The target is profilin, an actin-binding protein, from a Thorarchaeota archaeon: MESAIDNAWKALYFNNSKFQAFAVSAGSKIIWQTSNWNLVNGIEEIDHSMRSGADISLDGTEYGTVIREKHRYAGTAPDGKGHLLMAQIVGDTWVIAWVEESAIPALALVDLEMAAIGLKGAV

The starting binder is a nanobody: QVQLQESGGGLVQAGGSLRLSCAASGRTDNIDGMGWFRQAPGKEREFVAAINWIGRKINYADSVKGRFTISRDNAKNTVYLQMNSLKPEDTAVYYCAARETDYRGTATLYWGQGTQVTVSS

Predicted starting complex, target first:
Amino acid sequence: MESAIDNAWKALYFNNSKFQAFAVSAGSKIIWQTSNWNLVNGIEEIDHSMRSGADISLDGTEYGTVIREKHRYAGTAPDGKGHLLMAQIVGDTWVIAWVEESAIPALALVDLEMAAIGLKGAV
Amino acid sequence: QVQLQESGGGLVQAGGSLRLSCAASGRTDNIDGMGWFRQAPGKEREFVAAINWIGRKINYADSVKGRFTISRDNAKNTVYLQMNSLKPEDTAVYYCAARETDYRGTATLYWGQGTQVTVSS
Repeated sequence: MESAIDNAWKALYFNNSKFQAFAVSAGSKIIWQTSNWNLVNGIEEIDHSMRSGADISLDGTEYGTVIREKHRYAGTAPDGKGHLLMAQIVGDTWVIAWVEESAIPALALVDLEMAAIGLKGAV
Repeated sequence: QVQLQESGGGLVQAGGSLRLSCAASGRTDNIDGMGWFRQAPGKEREFVAAINWIGRKINYADSVKGRFTISRDNAKNTVYLQMNSLKPEDTAVYYCAARETDYRGTATLYWGQGTQVTVSS
């Protein structure tokens, strides 16, 4: 499971190097995250916000919603602080990623969704 | 606009070594990374190794780390995959990939035709 997630991250990064951080969650738990990104203390709030429809706040940054659908999310932070993206793998499991400001959120989200598809059956 | 040609595949016994090559030709000015993926029968294509020109970052799949080494010949737009201590589970078609990033930051991947690697026990 963890080696498949690491492989998916490295493939995603090769395809689009604007991805700077990546994680996999199950409900309010982080099951894998890149070493440069610690979501453990923020994931419960993220999970709650996804269920309630509220804008996501993480580490003091509020992400304005650009896309919110049952299986995917994109939010943009103010002041060039990048974009938060999420895509469902299966059930309550999700990939979560951060991309730098210069990324186009809707296009990067397609790349993230492809990574989520590739992780079906591995999580 | 970019053509990739792999070479170096073949049949080798477990514990042996192979070196794969991938040469890029055509309109290569905007290539900013190259790497290797592989696909075994009945399995999804998986990442093996890549070099990103920017930042000179090299990544390996955990399954090959310590056994495989990717390297680049800057003058020829060519990458190599040195595969040592080969195992039967390394048997796959190995595909070269090149990444072209446009002025907007959108990446396009180009793929080679693939080269078969077969590791016998």

The site centres on a helical stretch of the target that includes N7, K10, A11, Y13, F14 and N15, followed by loop residues N16, S17 and K18. At the start, binder F37, A50, A97, R99 and L109 gather around target F14, while binder F47, N59, Y60 and D62 meet target K10.

All structures and binding outcomes here are computed predictions, and none comes from an assay. Numbering runs sequentially along each chain, not by an antibody scheme, and residues belong to the binder unless marked as the target's. Each design applies swaps to the best one so far, called the working design.

## Design 1: A97W

Problem: What happens when A97W puts a large aromatic side chain at the base of CDR3?

Solution: Predicted binding is far weaker, so the starting nanobody remains the working design. A97 rests against target F14, whereas the variant has no reliable placement. Tryptophan probably takes up room the target ring needs.

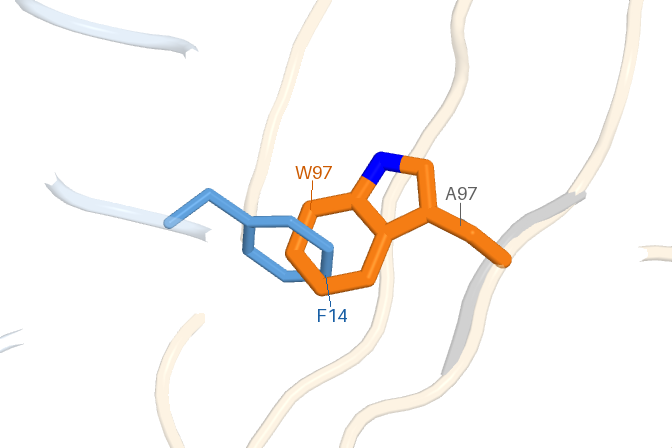
A97W is overlaid on the earlier pose near target F14, with the old side chain gray, the new one orange and the target blue. Throughout, dashed lines are the polar contacts of just the one model drawn; the text counts only contacts that most of the models share.

## Design 2: G33I

Problem: How does G33I, which adds a branched hydrophobic side chain to CDR1, fare?

Solution: It ranks much lower and is dropped. G33 only grazes target F14, and with isoleucine no convincing complex emerges. The space beside the ring may be too small for so much bulk.

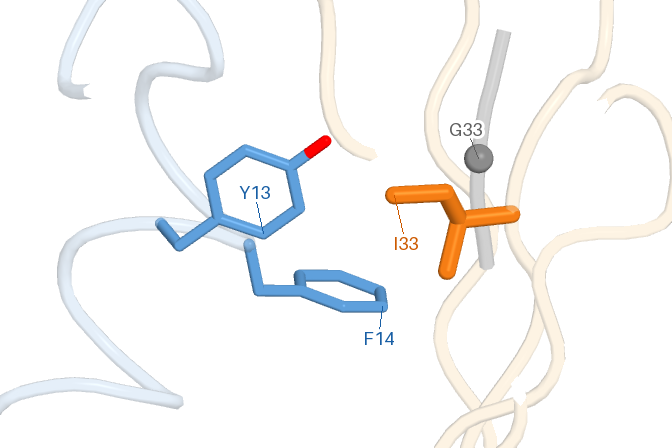
G33I is shown with target Y13 and F14.

## Design 3: T106I + L109V

Problem: In CDR3, T106I + L109V makes one side chain more hydrophobic and shortens another. What follows?

Solution: Predicted binding is stronger, and this becomes the working design. T106 has no stable partner, but I106 lies against target I104 and L107. V109 keeps leucine's contact with target F14 while losing target N15. The added hydrophobic contact may explain the gain, though neither swap is tested alone.

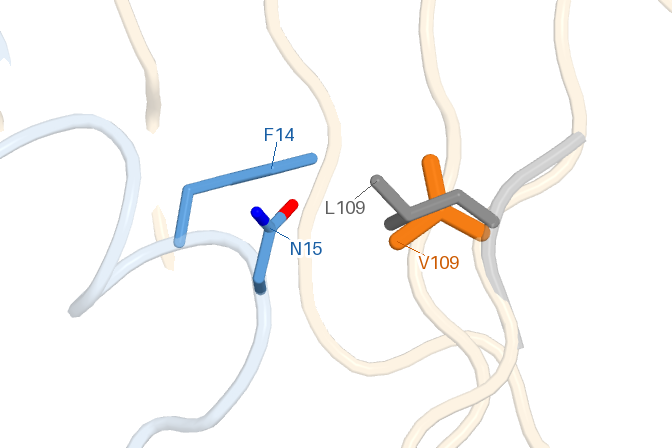
L109V appears beside target F14 and N15.

## Design 4: K57F + R99V

Problem: What comes of K57F + R99V, which replaces positive charges in CDR2 and CDR3 with hydrophobic groups?

Solution: The pair is predicted to diminish binding sharply and is discarded. K57 leans on target Y13, and R99 both lies against target F14 and hydrogen-bonds to its backbone. The variant cannot be placed with confidence, perhaps because valine's side chain cannot supply that bond, although K57F may contribute.

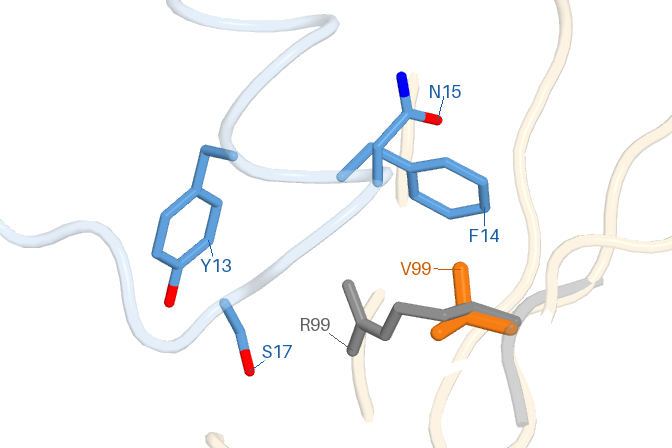
R99V is overlaid on the earlier pose with target Y13, F14, N15 and S17.

## Design 5: R104A + G105R

Problem: R104A + G105R moves an arginine one step along CDR3. Does that matter?

Solution: This is a poorer predicted binder and is not kept. A104 loses arginine's faint contact with target I104, while R105, like glycine, only skims target K18. Bringing a positive charge near that lysine may be unfavorable.

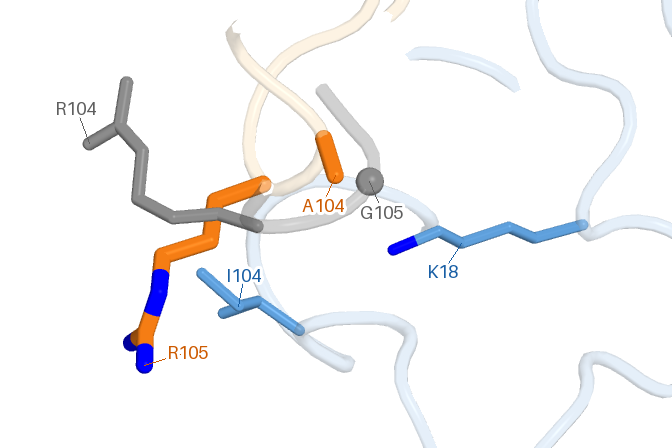
R104A + G105R is drawn with target K18 and I104.

## Design 6: G33D + G105T

Problem: What if G33D + G105T gives side chains to glycines in CDR1 and CDR3?

Solution: The design ranks far lower and is set aside. G33 and G105 lightly brush target F14 and K18 respectively, and the variant finds no dependable binding position. A charge beside the aromatic ring or a stiffer CDR3 could be responsible.

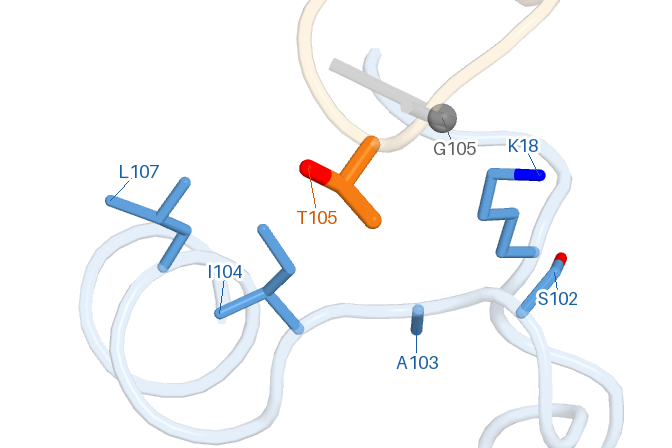
G105T is shown among target K18, S102, A103, I104 and L107.

## Design 7: N59R + I106G

Problem: N59R + I106G adds a charge to CDR2 and removes a CDR3 side chain. Where does it rank?

Solution: It ranks much lower, and the working design stands. N59 contacts target K10 and I106 contacts target I104 and L107, but the variant's placement is uncertain. Arginine may repel the lysine, and glycine has no side chain to cover the hydrophobic patch.

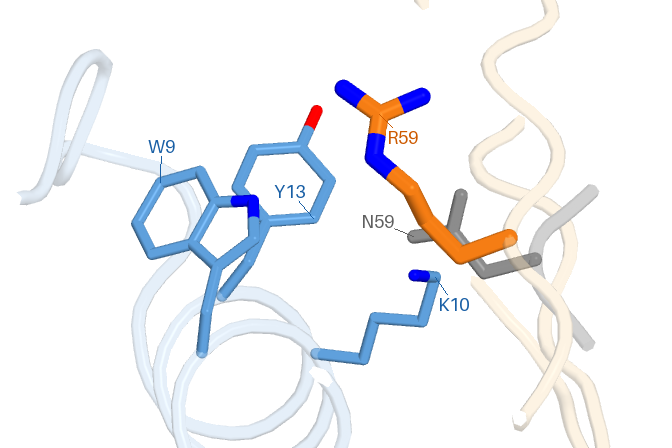
N59R appears with target W9, K10 and Y13.

## Design 8: A50L

Problem: What does enlarging a hydrophobic CDR2 residue with A50L do?

Solution: It is expected to reduce affinity greatly and is dropped. A50 already touches target F14, and leucine yields no credible complex. As at position 97, a small side chain seems to leave room for the ring.

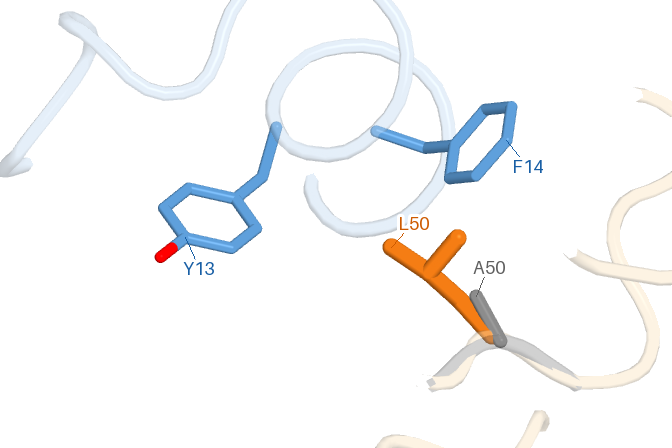
A50L is overlaid on the earlier pose beside target Y13 and F14.

## Design 9: N52E + R104E

Problem: How does N52E + R104E, placing glutamates in CDR2 and CDR3, compare?

Solution: Predicted binding is about the same, so the working design stays. Where N52 only grazes target Y13, E52 rests against it and forms a hydrogen bond. Position 104 trades a faint contact with target I104 for one with target K18, and N59 loses target K10. The gains and losses may cancel.

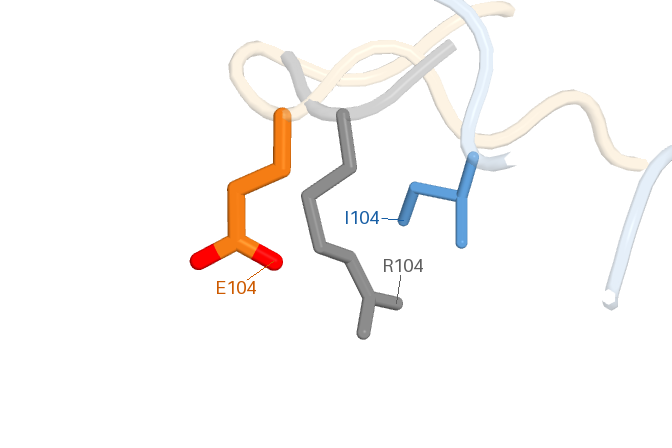
R104E is drawn with target I104.

## Design 10: G33D

Problem: What does the CDR1 swap G33D do by itself?

Solution: Predicted binding is far weaker, and glycine stays. Its light touch on target F14 gives way to an unreliable complex, so this swap alone could account for design 6. Aspartate is probably too large or too polar to sit beside the ring.

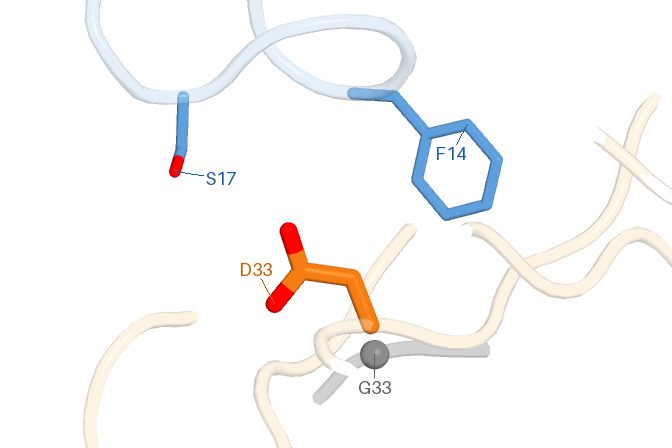
G33D is shown near target F14 and S17.

## Design 11: D29S + K57I

Problem: D29S + K57I removes opposite charges from CDR1 and CDR2. What is the effect?

Solution: The result is a much poorer predicted binder and is discarded. Position 29 has no steady partner before or after, and I57 meets target Y13 as lysine does. These contacts do not explain the drop.

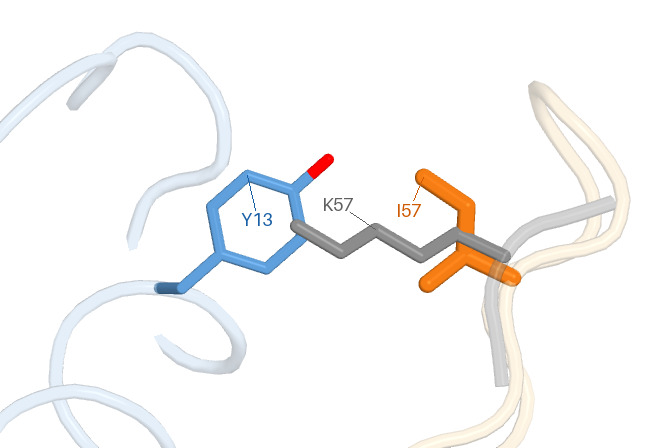
K57I appears beside target Y13.

## Design 12: G33T + A107S

Problem: What happens when G33T + A107S adds hydroxyl groups to CDR1 and CDR3?

Solution: The pair is predicted to diminish binding greatly and is left behind. G33 and A107 only skim target F14 and N15 respectively, and the variant has no trustworthy placement. Threonine branches close to the backbone, like isoleucine, and may crowd the ring.

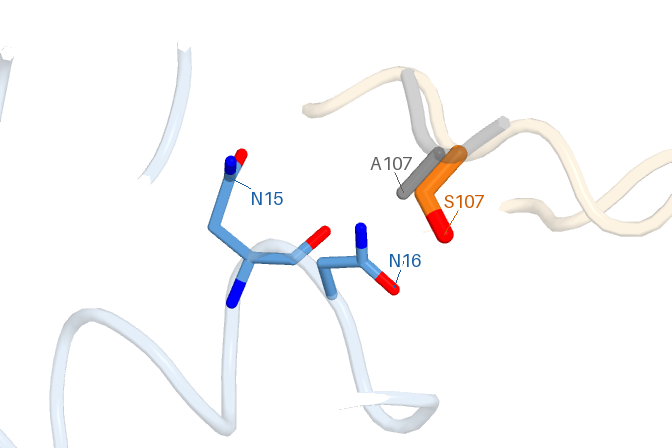
A107S is drawn with target N15 and N16.

## Design 13: R99G + G105F

Problem: Within CDR3, R99G + G105F removes one large side chain and adds another. How does it fare?

Solution: It ranks far lower and is not kept. Glycine cannot reproduce the side-chain contact and hydrogen bond that R99 makes with target F14, while F105 adds bulk where glycine brushes target K18. No clear binding position emerges. Losing R99 is again a plausible cause, but it is not isolated.

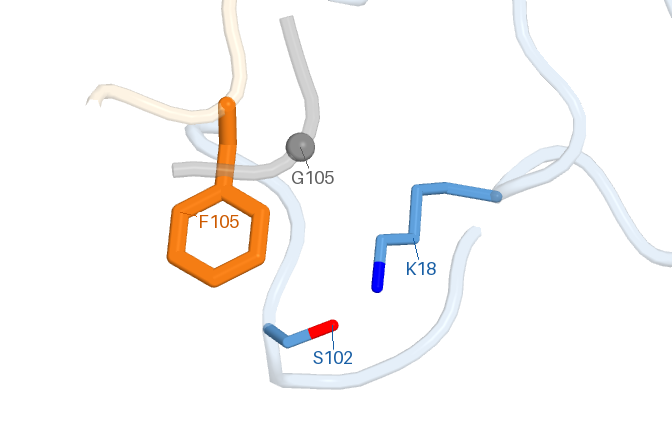
G105F is overlaid on the earlier pose near target K18 and S102.

## Design 14: M34F

Problem: What follows when M34F exchanges a flexible CDR1 side chain for a rigid ring?

Solution: Predicted binding is much weaker, so methionine stays. Both residues make only marginal contact with target F14, though N59 loses target K10 in the variant. Position 34 usually points into a nanobody's core, so phenylalanine might distort the binding surface indirectly.

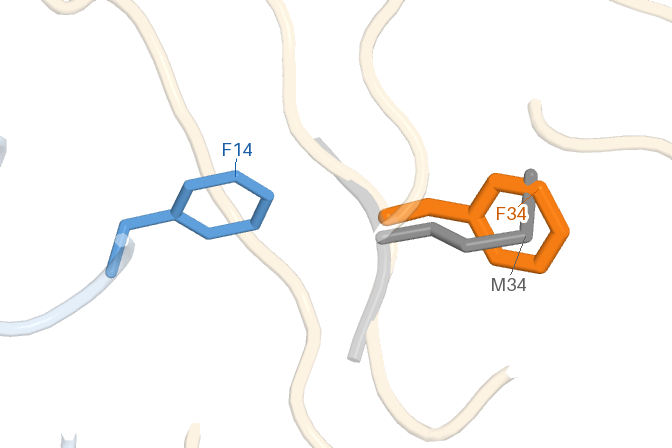
M34F is shown with target F14.

## Design 15: I106Y + A107L

Problem: How does enlarging neighboring CDR3 residues with I106Y + A107L turn out?

Solution: It is expected to reduce affinity and is dropped. Y106 keeps target I104 but loses target L107. Binder L107 meets target N16, where alanine grazes target N15. The G105 backbone gains a hydrogen bond to target K18, but V109 loses target F14. The new polar-edge contacts apparently cannot repay the lost hydrophobic ones.

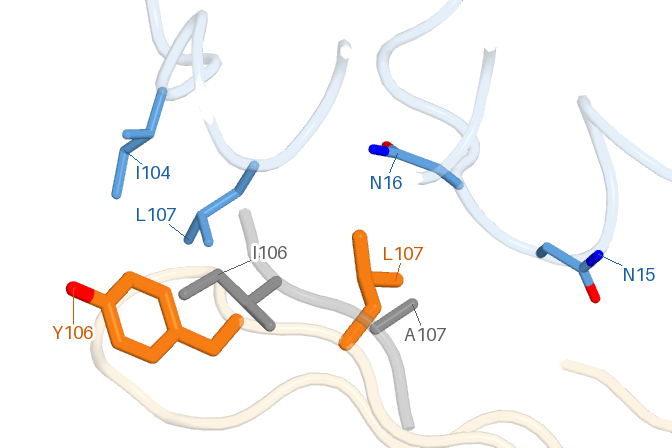
I106Y + A107L appears with target N15, N16, I104 and L107.

## Design 16: N52Y

Problem: What does N52Y, introducing an aromatic ring with a hydroxyl into CDR2, do?

Solution: It is predicted to boost binding and joins the working design. N52 scarcely reaches target Y13, but Y52 lies against target Y13 and F14 and hydrogen-bonds to the latter's backbone. R99 also gains hydrogen bonds to the target Y13 backbone and target S17. Tyrosine seems suited to a surface offering both rings and backbone polar groups.

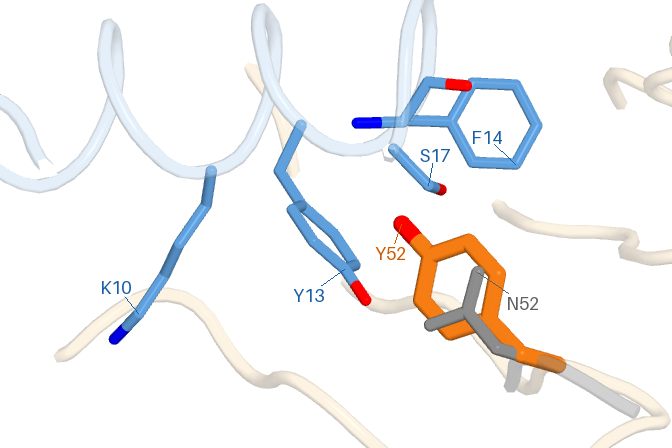
N52Y is shown among target K10, Y13, F14 and S17.

## Design 17: G33A + A107S

Problem: G33A + A107S adds a methyl group to CDR1 and a hydroxyl to CDR3. What results?

Solution: This is a better predicted binder and becomes the working design. A33 settles against target F14, which glycine only brushes. S107 loosens the contact that A107 now makes with target N15, while R104 loses target I104 and I106 loses target L107. Design 12 shares A107S, suggesting that alanine fits where threonine does not, although that design also lacks Y52.

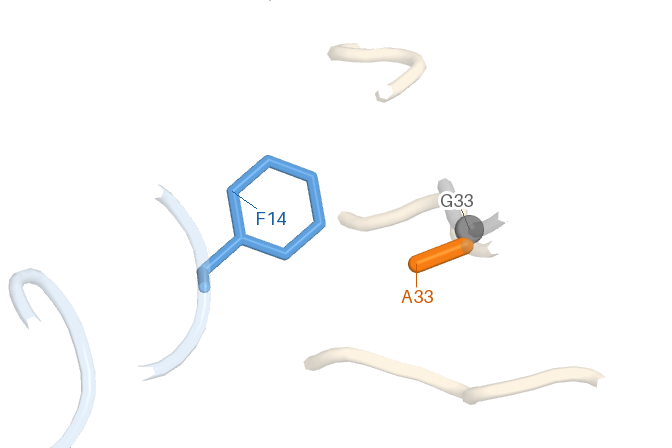
G33A is drawn beside target F14.

## Design 18: G35D + A97S

Problem: What if G35D + A97S makes small residues in CDR1 and CDR3 more polar?

Solution: Predicted binding is far weaker, and the working design is unchanged. G35 grazes target F14 and A97 rests against it, while the variant cannot be reliably positioned. Burying a charge or a hydroxyl beside that ring is probably costly.

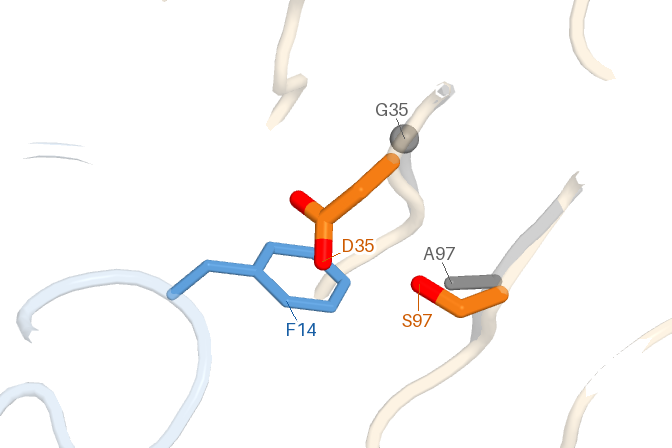
G35D + A97S is overlaid on the earlier pose with target F14.

## What the target wants

Design 17 is the overall best. It carries G33A + N52Y + T106I + A107S + L109V, ranks far higher than the start and has a confidently predicted interface.

Its sequence is: QVQLQESGGGLVQAGGSLRLSCAASGRTDNIDAMGWFRQAPGKEREFVAAIYWIGRKINYADSVKGRFTISRDNAKNTVYLQMNSLKPEDTAVYYCAARETDYRGISTVYWGQGTQVTVSS

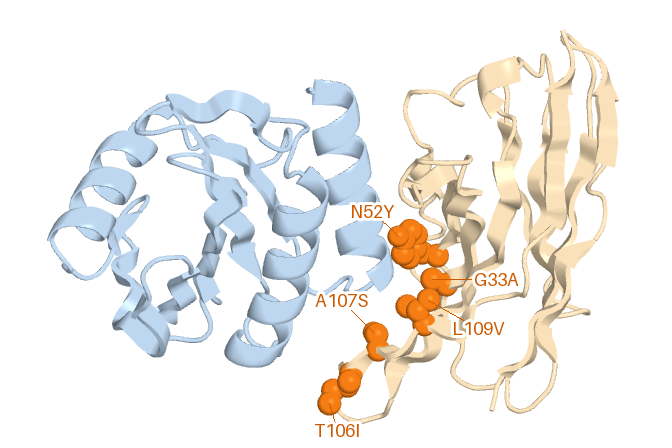
The final complex shows the target in pale blue and the binder in pale orange, with side chains changed from the start as orange spheres.

The predictions favor a snug, mostly nonpolar pocket around target F14, with small alanines at 33, 50 and 97 alongside F37 and V109. At its rim they favor Y52 and R99, which combine side-chain contact with hydrogen bonds to the target backbone, and K57 against target Y13.

Along the helix, the backbones of F47 and Y60 hydrogen-bond to target N7 and K10 respectively. N59 touches that lysine and D62 forms a salt bridge with it. Like charges remain close, D62 to target D6 and K65 to target K10, but no swap tests them. I106 has no steady contact in the final interface, so its hydrophobic patch seems secondary.

The predictions argue against bulk at 50 or 97, an aromatic ring at 34, and branched or charged residues at 33. Paired swaps also caution, less directly, against replacing K57 or R99 and against polar groups at 35 and 97. Above all, they favor enclosing target F14 closely without crowding it.